User: Here are a choline-phosphate cytidylyltransferase from Ecdysozoa and a nanobody designed against it.

Target: MSTEHRKRIIKTSTDPDNEVFRKTRNIDNTSSSRCSKAERYGTVESPNRLALIKPAPYSDDPEVIAQRACIDYSQKITLEMARSGKAGRPVRVFADGVYDLFHYGHANQLLQAKCAFPNVYLIVGVCGDAETLKYKGRTVTSENERYEGVRHCRYVDEVYRNAPWFCTVEFLKNLKVFVL

Starting nanobody: QVQLVESGGGLVQAGGSLRLSCAASGNLGNFYAVGWYRQTPGSQRELVATIIMHRDDDAGNTNYVDSVKGRFTISGDNAKNTVYLQMSSLKPEDTAVYYCNLQRRGSSGIGTYSYWGQGTQVTVSS

This is the structural model for those sequences.
């Protein structure tokens, strides 16, 4: 019963080259698409049926890459802004694990991460088979089964496949995760 | 739970040497990682070196950024729960606050605990 719970350390980063698309000069301002600011934040209709039937996408899916590129990461979120819900964008939070045989304990820990602030976008890193074998041991389920299990948890907004066992601040900044 | 105490910083002339220490207390688990980062005013923390430690083996898997390769050495001593950064051939551009970061994974592989020291100043005069 007594599992080493885990508290996810909230990490943030700054993206110093926050030019995700060319908009300088008027190179591209014809009917070209601008970054959508809140396509899936649930402010339009609740619940959104498409959100209810599609599991969380992967970090390397083209639409996820495009959405992340649109975030103005130079606009830093302070801890006070994150806690008050007044950050102007969801607070990106990273949680990670092996998630073998996904169960209610995993879901409760992800709920805690999702509820760290009033408006969270939860990215979950799932370790692959190779590093898990190296640092911990064999799993019962394959990495692909573990990715699928996690992406079907309702609290999860995005899954990072084959997450590093130890991550650097730069890794978190590349995902535009909230870092203090 | 885990506390880190950095020491060994100070003022040194260019070409000189310093050894930083990061002493850890608490339960570190079987595998843990320690990274040294540095930061100058107005910039972000940058990684300097990492070591992945196993509790039963002081030989660790090390990695360095290009700007310090051949001048800095990271090492560990499990008997003292301490990781060192030996800095040699110091340059004025190595002047920064140096921080150690320790990461361990929770039991059953869920979550990563990350701890930071308070930092130690290194100043290299020309």

How does the nanobody sit?

Reply: Every structure here is computed, and every binding change reflects how a prediction model rates that variant's interface, not a measurement. Numbering is sequential along each chain, with no antibody scheme.

In CDR3, G109 and G111 pair their backbones with target strand residue D96 or neighboring V98, while R105 and T112 also bond to D96. I110 rests against target Y99 and H106. F31 and A33 of CDR1 and I52 of CDR2 cover target Y135 and F166. Framework Y37 and W116 meet target V169, and Q44 hydrogen-bonds to target K173.

User: The first candidate combines F31Q and R105L. What happens?

Reply: F31 lies against target Y135. R105 forms a salt bridge with target D96 and both touches W165 and hydrogen-bonds to its backbone. The candidate ranks far lower, with no reliable placement on the target. Losing either the aromatic contact or the charge pair could be responsible.

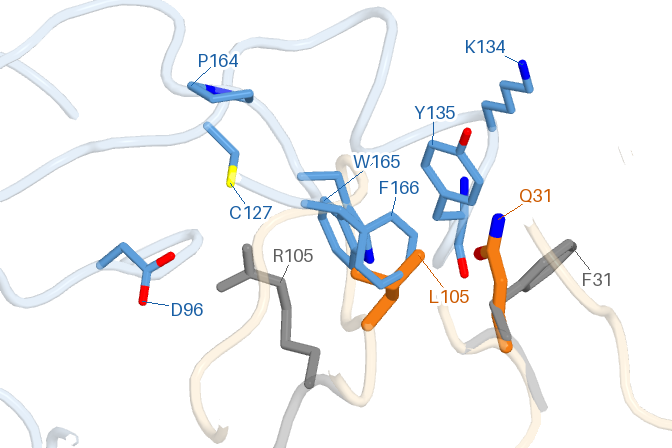
R105L and F31Q laid onto the earlier pose near target D96, Y135 and W165, with old side chains gray, new ones orange and target residues blue. Dashes in these pictures mark polar contacts in a single prediction; a bond that most other predictions lack is treated as absent in the text.

User: What about I52L with I110V?

Reply: I52 contacts target Y135 and F166, and I110 contacts target Y99 and H106. The pair is predicted to bind much more weakly, and its position is uncertain. Both mutations stay hydrophobic, so shape may matter at one or both sites.

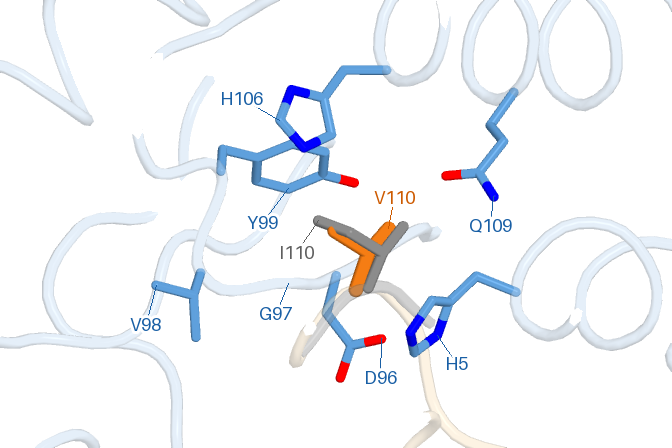
I110V beside target Y99, H106 and Q109.

User: And I52V with R105L?

Reply: These replace the isoleucine against target Y135 and F166 and the arginine paired with target D96. The combination is computed to be strongly unfavorable, without a dependable binding mode. Leucine cannot make the salt bridge, but the smaller valine may also contribute.

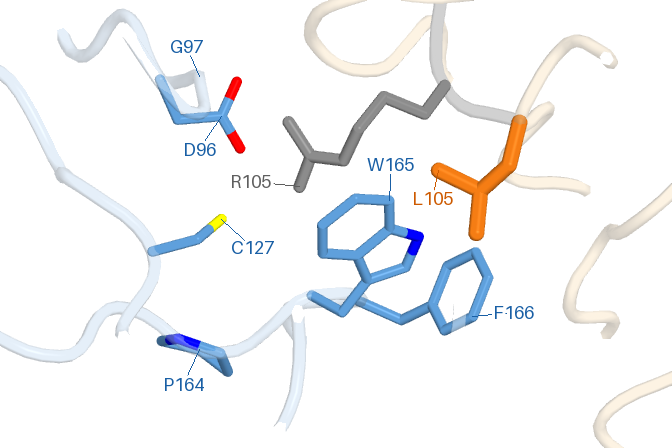
R105L laid onto the earlier pose, with target D96, W165 and F166.

User: How do A33V and S108H fare?

Reply: A33 sits against target F166, while S108 in CDR3 only grazes target K136. This candidate ranks far lower and cannot be placed with confidence. Both side chains grow, so crowding at either is plausible.

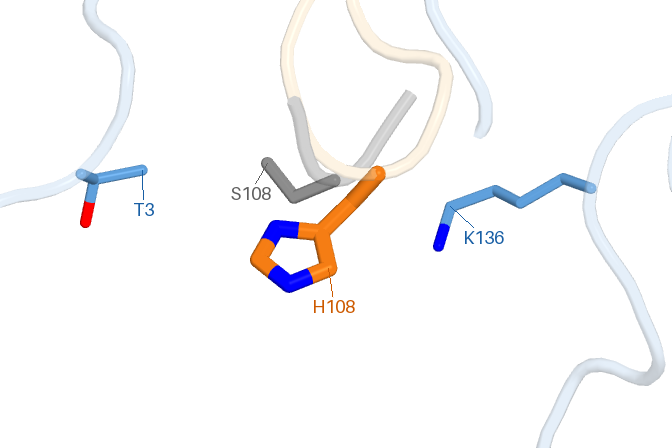
S108H laid onto the earlier pose, near target T3 and K136.

User: What does S114E do?

Reply: S114 in CDR3 has no consistent partner on the target. The mutation is predicted to be very harmful, leaving the complex poorly defined. The contacts do not explain this, though the added charge might disturb the loop.

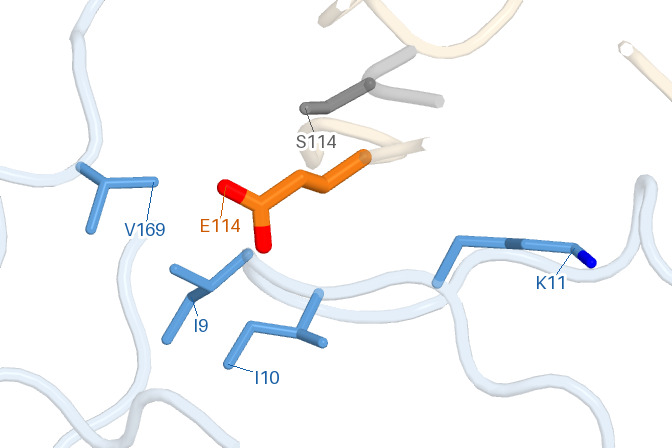
S114E with target I9, I10, K11 and V169.

User: And Y32M plus Y113V?

Reply: Y32 in CDR1 brushes target F166, and Y113 in CDR3 makes no lasting contact. The candidate ranks lower, with an unreliable pose. One or both tyrosines may help shape the loops.

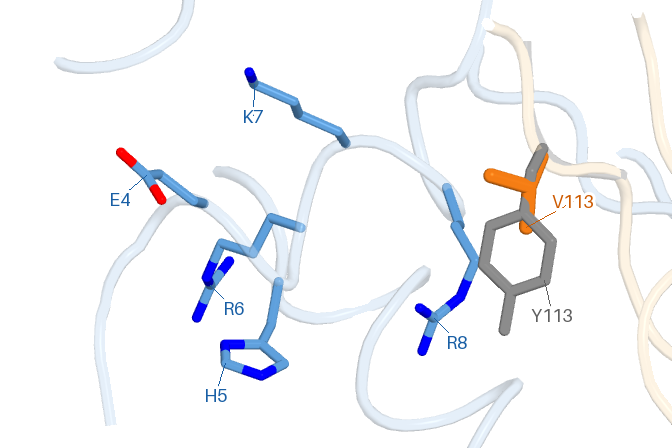
Y113V near target H5, R6 and K7.

User: What about G109I and G111Q?

Reply: These glycines make backbone hydrogen bonds to target V98 and D96, respectively. Predicted binding is much weaker, and no trustworthy arrangement emerges. Such close backbone pairing may leave little room for side chains.

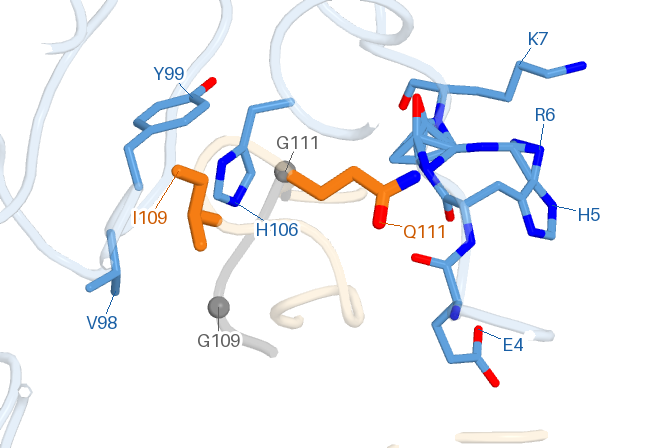
G109I and G111Q laid onto the earlier pose, around target V98, Y99 and H106.

User: How about N30R with S108D?

Reply: N30 in CDR1 has no regular target contact, and S108 grazes target K136. The candidate ranks far higher and becomes the parent sequence. The nanobody repositions, with R30 still lacking a steady partner and D108 lightly touching target V98 and K136. Attraction between aspartate and lysine may help, but these sparse contacts do not account for the gain or show which mutation supplies it.

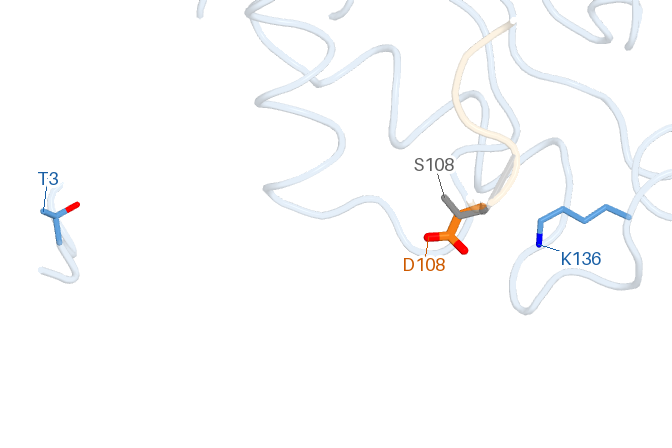
S108D with target T3 and K136.

User: On that parent, what does I110F do?

Reply: I110 nestles against target Y99 and H106. The mutation is computed to be strongly unfavorable. The binder moves, and F110 keeps target Y99 but trades H106 for Q109. The ring is probably a poor fit for the space isoleucine fills.

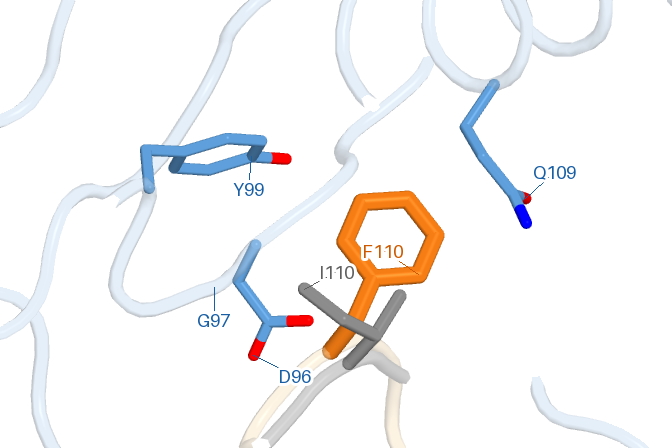
I110F near target Y99 and Q109, with the old binder laid onto the new pose.

User: And R105K?

Reply: R105 pairs with target D96 and engages the side chain and backbone of target W165. This candidate is predicted to bind more tightly, so it becomes the parent sequence. The pose adjusts, and K105 keeps all those interactions. Lysine's smaller charged tip may fit better, though the contacts themselves show no difference.

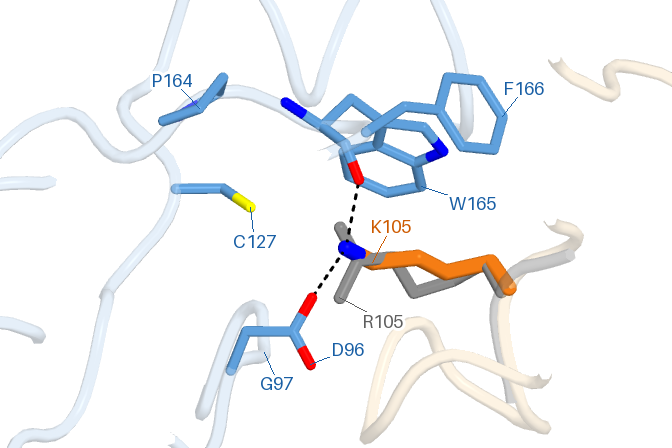
R105K with target D96, W165 and F166.

User: What happens with R104E?

Reply: R104 in CDR3 just skims target F166. The candidate ranks lower. E104 skims it too, but the binder's Q103 loses the packing it has against that ring in the parent. Reversing the charge may unsettle this stretch of the loop.

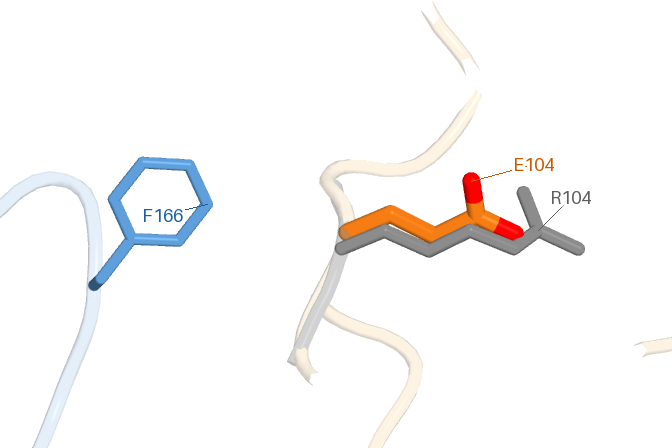
R104E beside target F166.

User: What about G109Y with I110M?

Reply: G109 bonds to the backbone of target V98, and I110 lies against target Y99 and H106. Together the mutations are predicted to be very harmful. Y109 keeps the backbone bond, but M110 only brushes target D96 and G97. As the binder shifts, its Y113 gains contact with target R6 and its L47 loses a backbone hydrogen bond to target E170. Either mutation could be displacing the loop.

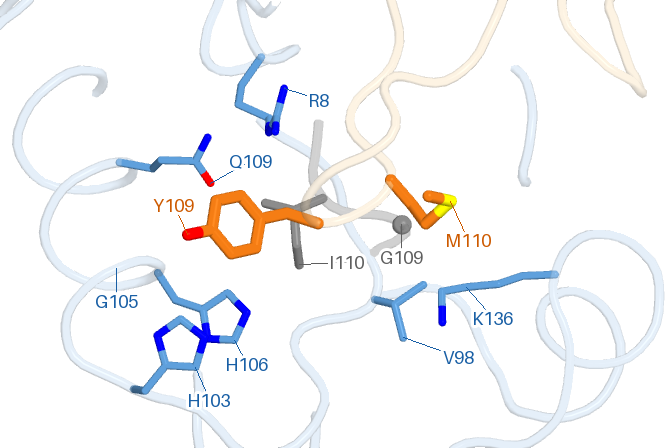
I110M and G109Y among target V98, H106, Q109 and K136.

User: And G109M alone?

Reply: The glycine offers just its backbone bond to target V98. The candidate ranks far lower. M109 retains that bond and adds contacts with target V98, K136 and W165, so more contact need not mean a better fit. The loop probably depends on glycine's small size or backbone freedom.

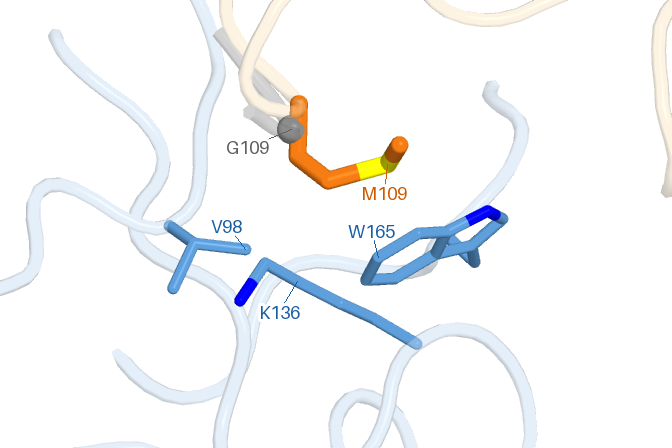
G109M with target V98, K136 and W165.

User: How do D108G and G109Q fare?

Reply: D108 lightly touches target V98 and K136, and G109 pairs with V98. The result is computed to be strongly unfavorable, with no clear docking position. That fits a preference for glycine at 109, although removing the aspartate may add to the loss.

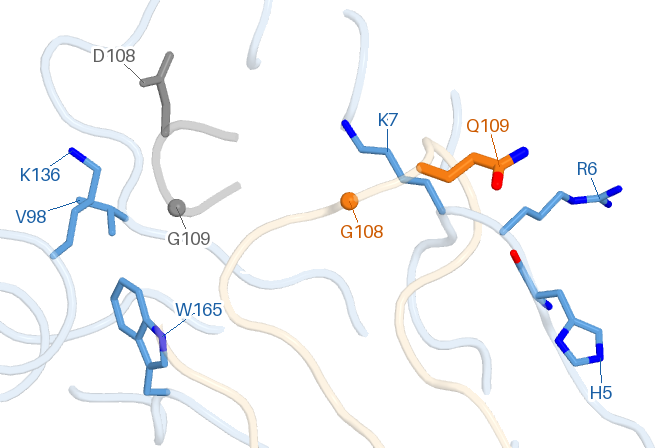
G109Q and D108G laid onto the earlier pose, near target V98, K136 and W165.

User: What does F31S do?

Reply: F31 leans on target Y135. The candidate is predicted to bind much more weakly. S31 makes only glancing contact with target Y135, W165 and F166, suggesting that serine is too small and polar to cover this aromatic patch.

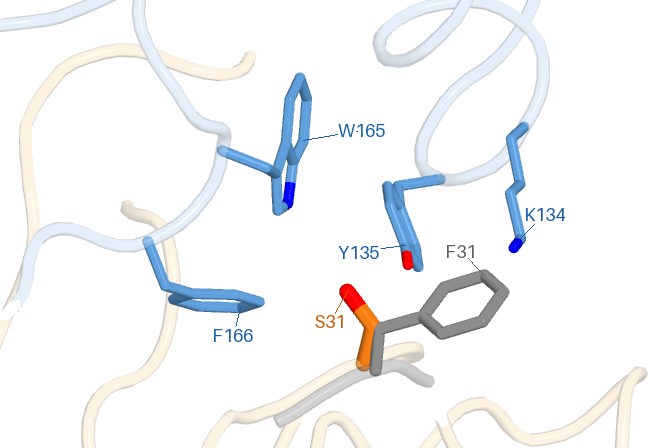
F31S with target Y135, W165 and F166.

User: And F31I with K105R?

Reply: F31 meets target Y135, while K105 engages target D96 and W165. This candidate ranks far lower and has no credible pose. Arginine already ranks below lysine at 105, and isoleucine may be a poor substitute for the flat ring, but their shares cannot be separated.

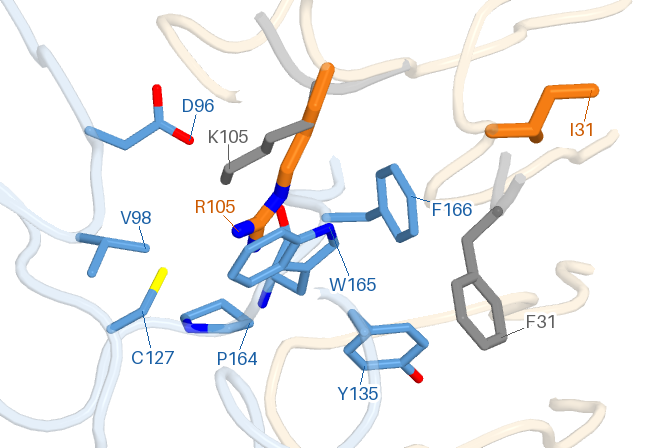
K105R and F31I laid onto the earlier pose, with target D96, Y135 and W165.

User: What about D108A?

Reply: D108 sits at the edge of target V98 and K136. The mutation is predicted to be harmful. A108 keeps both light contacts, although the binder's placement changes. This isolates a contribution from the aspartate, perhaps its negative charge near the lysine.

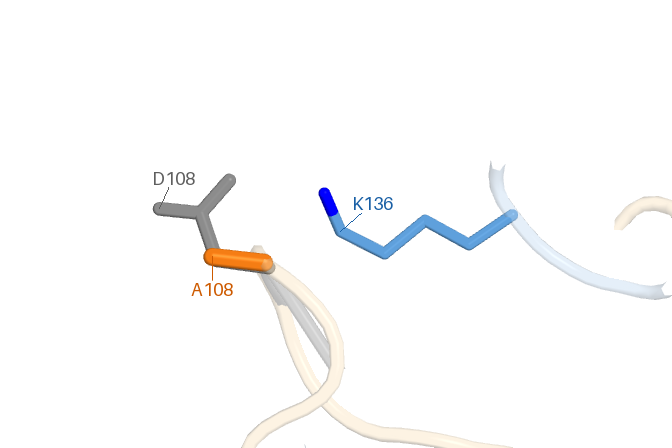
D108A beside target K136.

User: And Y115W?

Reply: Y115 in CDR3 brushes target H5 and R6. The mutation is predicted to be harmless, ranking about the same, and the parent sequence stays. W115 brushes only R6, so this peripheral site seems to accept either ring.

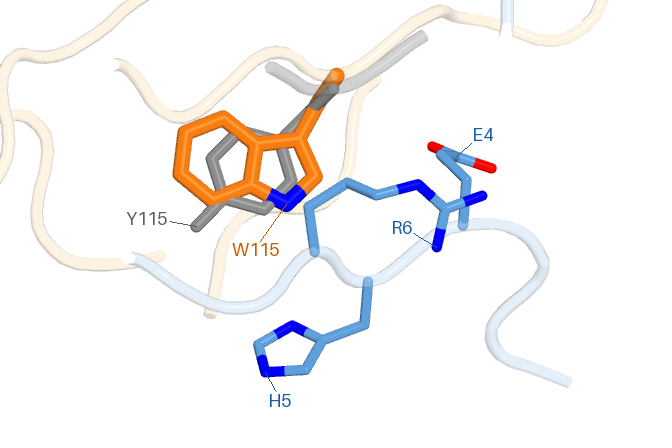
Y115W near target E4, H5 and R6.

User: Which design is best overall?

Reply: The one carrying N30R, R105K and S108D. It ranks far higher than the start, and its modelled interface is confident.

Final nanobody: QVQLVESGGGLVQAGGSLRLSCAASGNLGRFYAVGWYRQTPGSQRELVATIIMHRDDDAGNTNYVDSVKGRFTISGDNAKNTVYLQMSSLKPEDTAVYYCNLQRKGSDGIGTYSYWGQGTQVTVSS

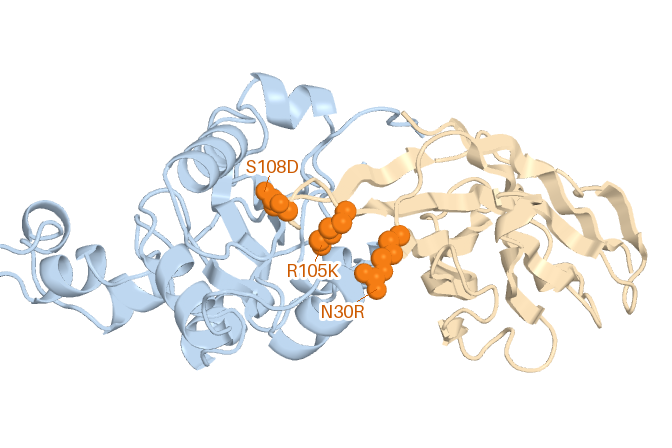
The final complex, with the target pale blue, the binder pale orange and side chains that differ from the start as orange spheres.

User: What does this target want from a binder?

Reply: The predictions favor a CDR3 that lies close along target D96 to V98. That means glycine at binder position 109, isoleucine at 110 against target Y99 and H106, and a positive charge at 105 for target D96, with lysine preferred to arginine. Aspartate suits 108, near target K136. G111 and T112 also bond to target D96, though neither is changed alone.

The target's aromatic patch favors phenylalanine at binder position 31. A33 and I52 cover it too, but are changed only in pairs, and the value of R30 is likewise unresolved. Framework Y37, Q44, R45, L47 and W116 hold the target's T168 to K173 stretch in the model and remain untested.

The predictions argue against bulky side chains at 109, phenylalanine at 110, serine at 31, and glutamate at 104 or 114, even though those two positions make little or no contact with the target.